# Fitting a minibinder to a MarR family regulator

An arginine projects from the start of a helix, its positive charge beside a nonpolar patch of alanine, proline and leucine. It marks the site on our target, a DNA-binding MarR family transcriptional regulator from Actinomycetes.

Target sequence: MADAARLGELLMAASRLFSQRGTAAFGEHGLSPARVRLLTTVGSAPRLKMAEAASAMGVTARAVTPLVDALESEGLLTRHPDPADRRATRLDLTPAGTEALVTIEQLQSSVSAQIFSTLSTSEQAELERLLAKFVSSKA

Starting minibinder, 69 residues: MVKILRRIFKKNEKLPQKEVSEYLESAVARGVSPEEYEKLMDEGLQMLDEFRFGSNFILSIVEAAEEEQ

Folding the sequences together gives this model.
């Protein structure tokens, strides 16, 4: 029954479940997955270059620019010229953007609790142990 | 079967990221509304996540199975 291909299928199905539930929760707060990803990325490192943020999201700077424009127009982030490289643009969160990250963290925690609620505490601990073992051996 | 899976994922590994970026850039050029662009970005990022997660995990399983030979 349990074989490596089946485990791979189950993990991909779990990933889709997280995406579906997260999208629904964030959407109720006006936060699309793209906004969540960009705000989280910019929040992880102050004054991140736009090109670095785009790379972290897996797309080009040109593809991310309209989303940056939207968030800036809504007052959630600001862009600055890079004093050390005049061709580069850096991004920072505003106070409102930082508040949005608090909301995102709370929603992510809630979604995780909801998804794992079908497992007992001991089952969650064992799953965590097994996944951590796998991830650390291949990182 | 293991060799087939490895070939499929190697063949597709880099294409989705470039294809997603080119598609998004094309949407900008076509003048789609900001609301539609954000939806396309959402879909593109989800596709990249599913491909990246599935590709790396399957390759790890294949490598483990081959080491037992």

None of these binders was made or assayed; all structures and outcomes are computed. Each step alters the template, the best design so far, and its substitutions carry forward only if it ranks higher. Target residues are marked as such; all others belong to the binder.

## The alanine patch and its polar rim

Problem 1. What does Y37E do in the binder's second helix?

Solution. It ranks lower. Tyr37 rests on target Pro66 and hydrogen-bonds to the backbone of target Ala63. Glutamate offers neither ring nor hydroxyl donor, which may explain why no reliable pose emerges.

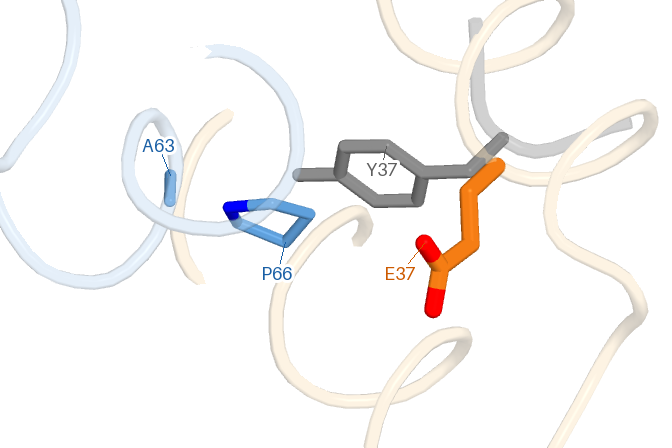
Y37E beside target Ala63 and Pro66, with the old side chain gray, the new one orange and target residues blue. Dashes in these pictures mark polar contacts in a single prediction; a bond that most other predictions lack is treated as absent in the text.

Problem 2. How do S21V, E38Y, D42S and L48F fare together?

Solution. They rank far worse, with the binder's placement uncertain. The template's Ser21 hydrogen-bonds to the backbone of target Thr60, and Glu38 forms a salt bridge with target Arg35. Losing that hydroxyl and charge could be costly, though neither is tested alone here.

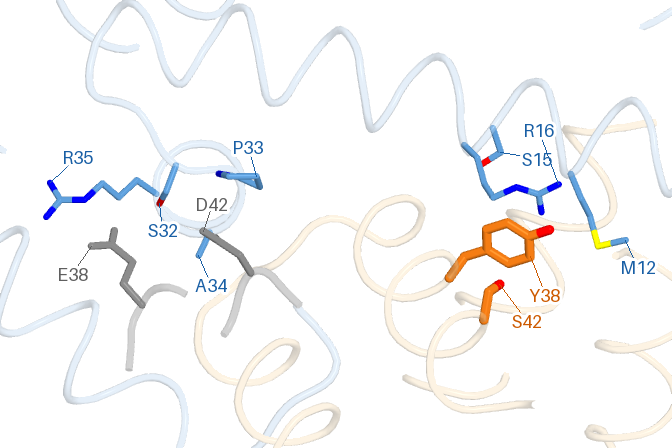
E38Y and D42S laid onto the template's pose, near target Ser32, Pro33 and Arg35.

Problem 3. What follows from M41E, E50A and S60T?

Solution. Predicted binding weakens sharply, and no dependable pose remains. Glu50 and Ser60 make little contact, whereas Met41 lies against target Ala34. A charge on that nonpolar surface is the likeliest cause.

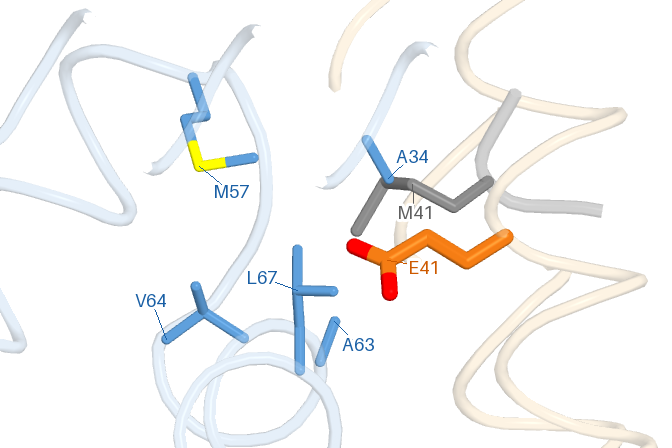
M41E among target Ala34, Val64 and Leu67.

Problem 4. What about M41L alone?

Solution. It ranks higher and becomes the template. Leu41 keeps the contact with target Ala34 and adds target Leu67, suggesting that a branched hydrocarbon fits this patch more snugly.

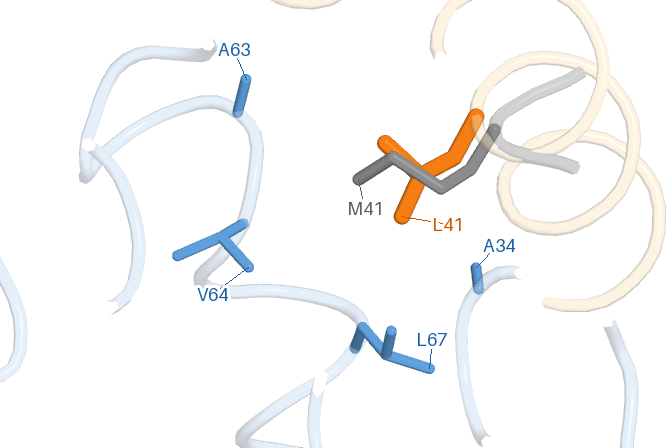
M41L beside target Ala34 and Leu67.

Problem 5. Where do S21G, L41K, S60N and E63Q lead?

Solution. The design ranks far lower and has no trustworthy pose. Lysine brings charge to the nonpolar patch, glycine removes Ser21's hydroxyl, and glutamine cannot reproduce Glu63's salt bridge to target Lys138. Any of these could contribute.

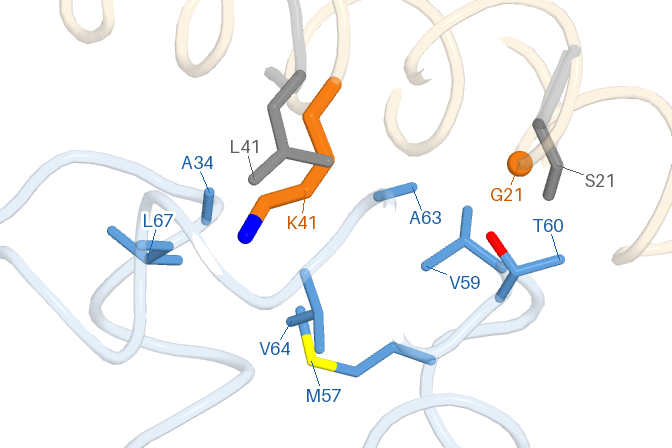
L41K and S21G overlaid on the template's pose, near target Ala34, Thr60 and Leu67.

Problem 6. What is the effect of E38D with D42S?

Solution. The pair is predicted to strengthen binding, and both are kept. Asp38 retains the hydrogen bond to target Ser32 and the bridge to target Arg35 but loses target Leu67. Ser42, like the aspartate before it, touches target Pro33 and hydrogen-bonds to the backbone of target Ala34. Smaller side chains apparently suffice, though the contacts do not explain the gain.

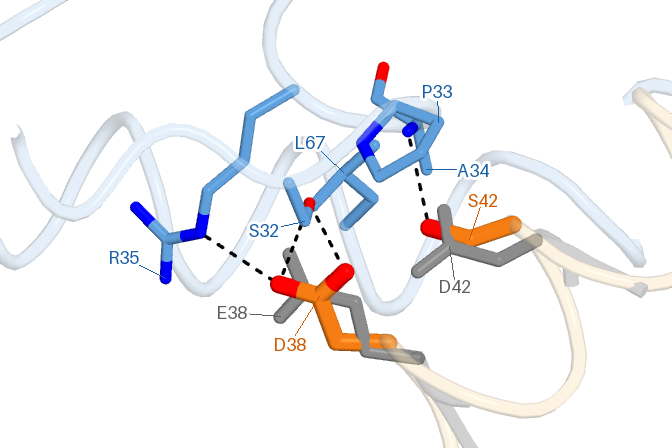
E38D and D42S facing target Ser32, Pro33, Ala34 and Arg35.

## The target's first helix and the central patch

Problem 7. How do V2A and F53L compare with the template?

Solution. They rank about level, so neither is kept. Position 2 has no lasting target contact. Phe53 spans target Leu11, Met12 and Ser15, while leucine reaches only the methionine.

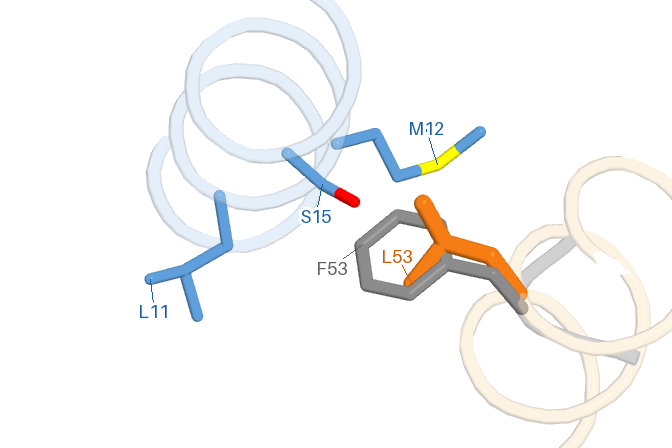
F53L against target Leu11, Met12 and Ser15.

Problem 8. And F53L by itself?

Solution. Predicted binding is essentially unchanged. Leu53 again touches only target Met12, while Gln46 gains a hydrogen bond to target Ser19. The ring's wider coverage seems dispensable.

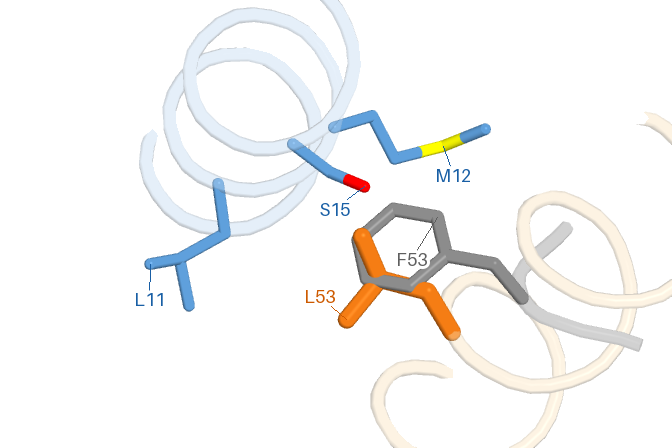
F53L with target Leu11, Met12 and Ser15.

Problem 9. What happens with L24Y and Y37F?

Solution. They rank far worse, leaving the pose unresolved. Both original residues lean on target Ala63. Phe37 lacks the hydroxyl that bonds to its backbone, and Tyr24 may crowd it; this step cannot separate those effects.

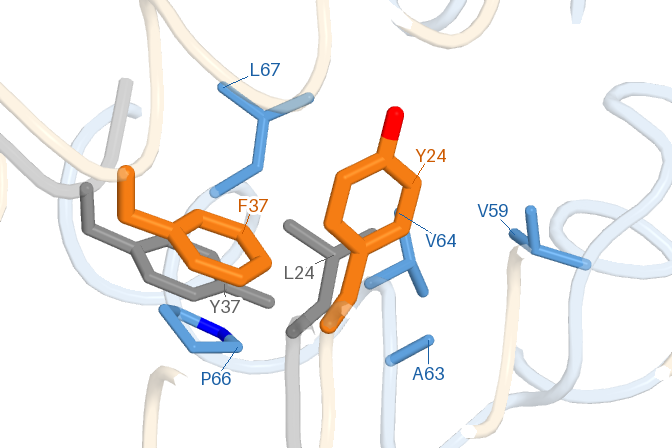
Y37F and L24Y around target Ala63 and Pro66.

Problem 10. What do Y37Q, D38H, S42T and F53L yield?

Solution. Modelled binding is much weaker, with no convincing placement. Since F53L alone is neutral, suspicion falls on the others, especially the loss of Tyr37's ring and of Asp38's charge opposite target Arg35.

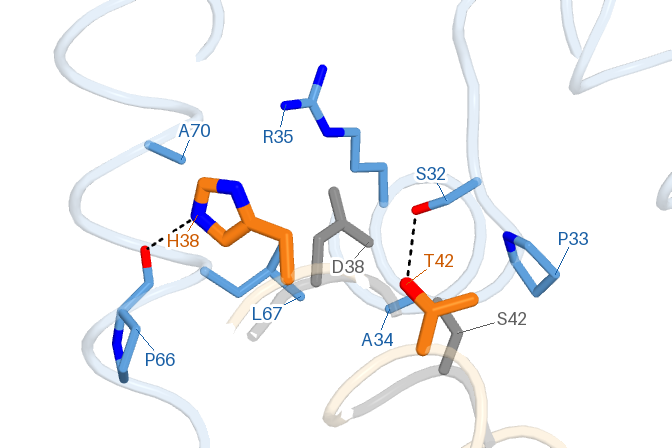
D38H and S42T near target Ser32, Pro33 and Arg35.

Problem 11. How does the set V2A, P16L, L48M and F57V perform?

Solution. It ranks better, and all four enter the template. Met48 settles against target Gly58, which leucine only grazes. Val57 meets target Gly8 and Leu11, where phenylalanine meets target Gly8, Glu9 and Met12. Glu63 regains its bridge to target Lys138, lost in step 6. Positions 2 and 16 make no steady contact, and no single substitution can be credited.

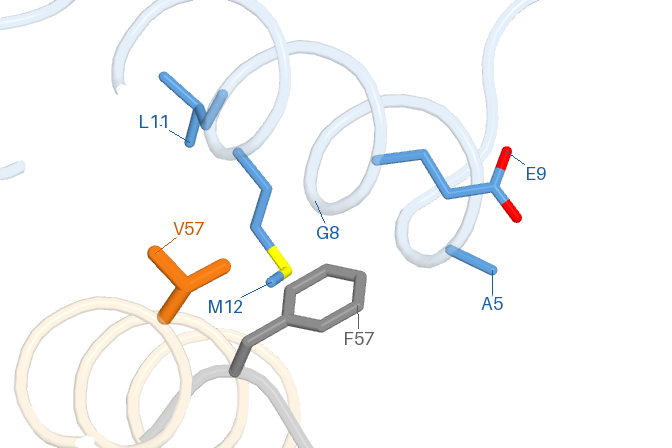
F57V beside target Gly8, Glu9, Leu11 and Met12.

## Around the target's arginines

Problem 12. What comes of E25R with L41G?

Solution. They are predicted to weaken binding. Glu25 hydrogen-bonds to target Thr60 and lies along target Arg62; Arg25 instead brings two positive charges together. Gly41 hardly reaches target Ala34 and loses target Leu67. Both repulsion and lost packing are plausible causes.

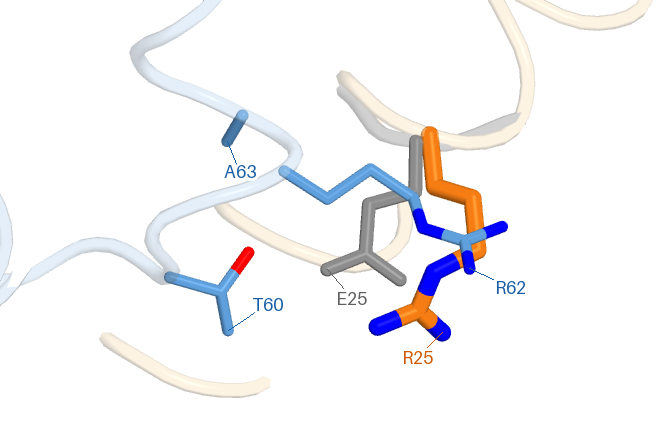
E25R near target Thr60, Arg62 and Ala63.

Problem 13. Where do E25G, F53W and E63D rank?

Solution. Lower than the template. Gly25 loses target Thr60 and Arg62, Trp53 retains only target Ser15, and Asp63, perhaps too short, no longer pairs with target Lys138. The penalty may be shared.

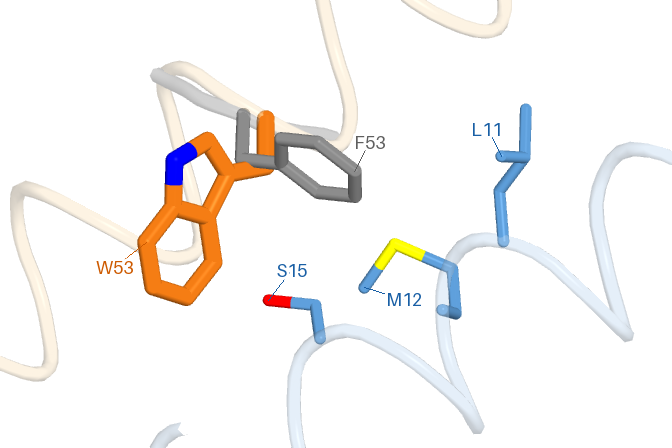
F53W beside target Leu11, Met12 and Ser15.

Problem 14. What results from S21N, L41K, D49W and E63Q?

Solution. The variant ranks far worse, and its pose is uncertain. It removes the acids that pair with target Arg37 and Lys138, from positions 49 and 63 respectively. It also puts charge at position 41, a suspect shared with steps 3 and 5.

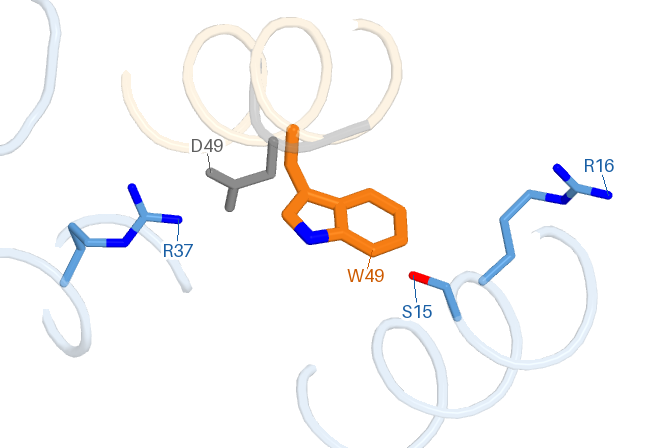
D49W superimposed on the template's pose, near target Ser15, Arg16 and Arg37.

Problem 15. What does D38Q do alone?

Solution. Predicted binding weakens. Gln38 still hydrogen-bonds to target Ser32 and lies against target Arg35 and Leu67, but the salt bridge is gone. Charge appears to matter more here than added packing.

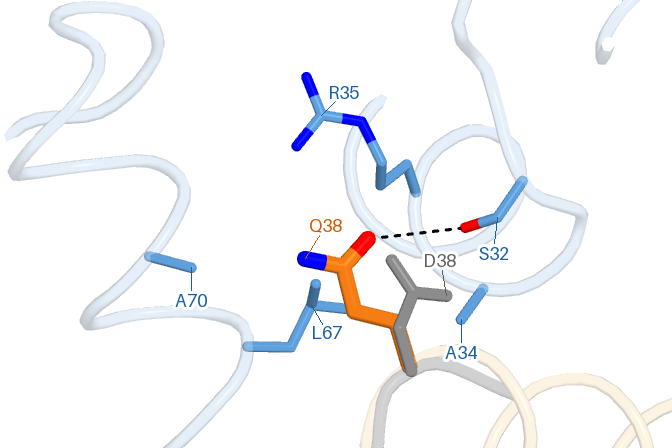
D38Q facing target Ser32, Arg35 and Leu67.

Problem 16. How do Q17V, L24V, E25T and D49W fare?

Solution. They rank lower. Val24 loses target Ala63, Thr25 lacks the hydrogen bond to target Thr60, and Trp49 trades the bridge to target Arg37 for contact with target Ser15. New contacts, including Val17 with target Val59, apparently do not compensate.

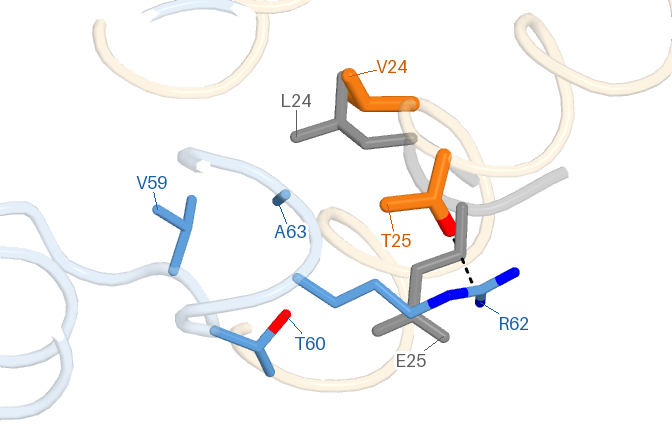
E25T and L24V near target Thr60, Arg62 and Ala63.

## Along both binder helices

Problem 17. What follows from E19I, D38E, M48L and G54V?

Solution. The ranking hardly moves, and the template stays. Glu38 preserves the bonds to target Ser32 and Arg35, suggesting that either acid serves. Leu48 still meets target Gly58, and Ile19 makes no steady contact. Val54 rests on target Met12, while Val57 loses target Gly8.

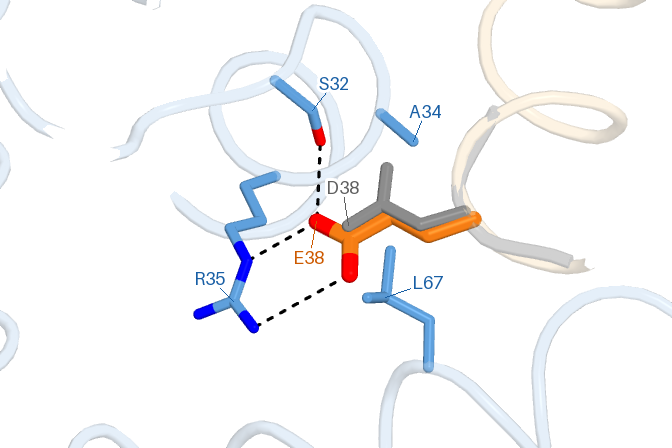
D38E beside target Ser32, Arg35 and Leu67.

Problem 18. What do K3R, V28A and F53L do together?

Solution. They rank higher and are kept. Position 3 stays off the interface, position 28 still just brushes target Pro66, and Leu53 holds only target Met12. Glu25 gains contact with target Ala63, but the contacts offer no clear explanation, and F53L alone is neutral in step 8.

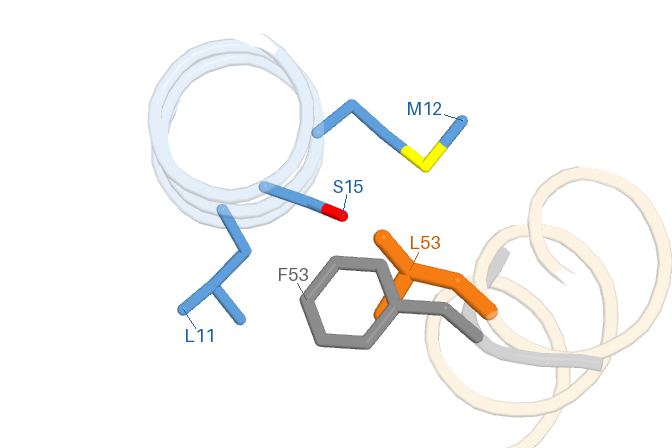
F53L near target Leu11, Met12 and Ser15.

## The whole interface

Step 18 gives the best design overall, ranking far above the start. It carries V2A, K3R, P16L, V28A, E38D, M41L, D42S, L48M, F53L and F57V.

Final sequence: MARILRRIFKKNEKLLQKEVSEYLESAAARGVSPEEYDKLLSEGLQMMDEFRLGSNVILSIVEAAEEEQ

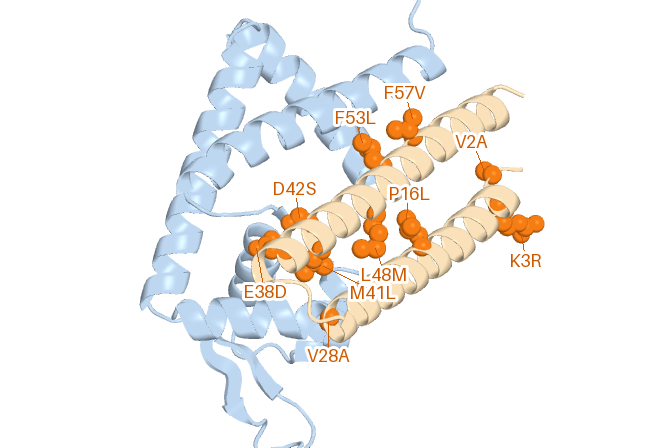
The final complex, with the target pale blue, the binder pale orange and side chains that differ from the start as orange spheres.

The predictions most clearly favor tyrosine at 37 against target Ala63 and Pro66, an acid at 38 opposite target Arg35, and leucine at 41 on target Ala34 and Leu67. Evidence from combined substitutions is less direct, but supports keeping Ser21 and Glu25 bonded to target Thr60, Leu24 on target Ala63, and Asp49 and Glu63 paired with target Arg37 and Lys138. Serine serves at 42, and along the target's first helix, modest nonpolar side chains suffice at 53 and 57.

The predictions disfavor designs that put charge or glycine at 41, replace Tyr37, neutralize position 38, or bring a positive charge beside target Arg62.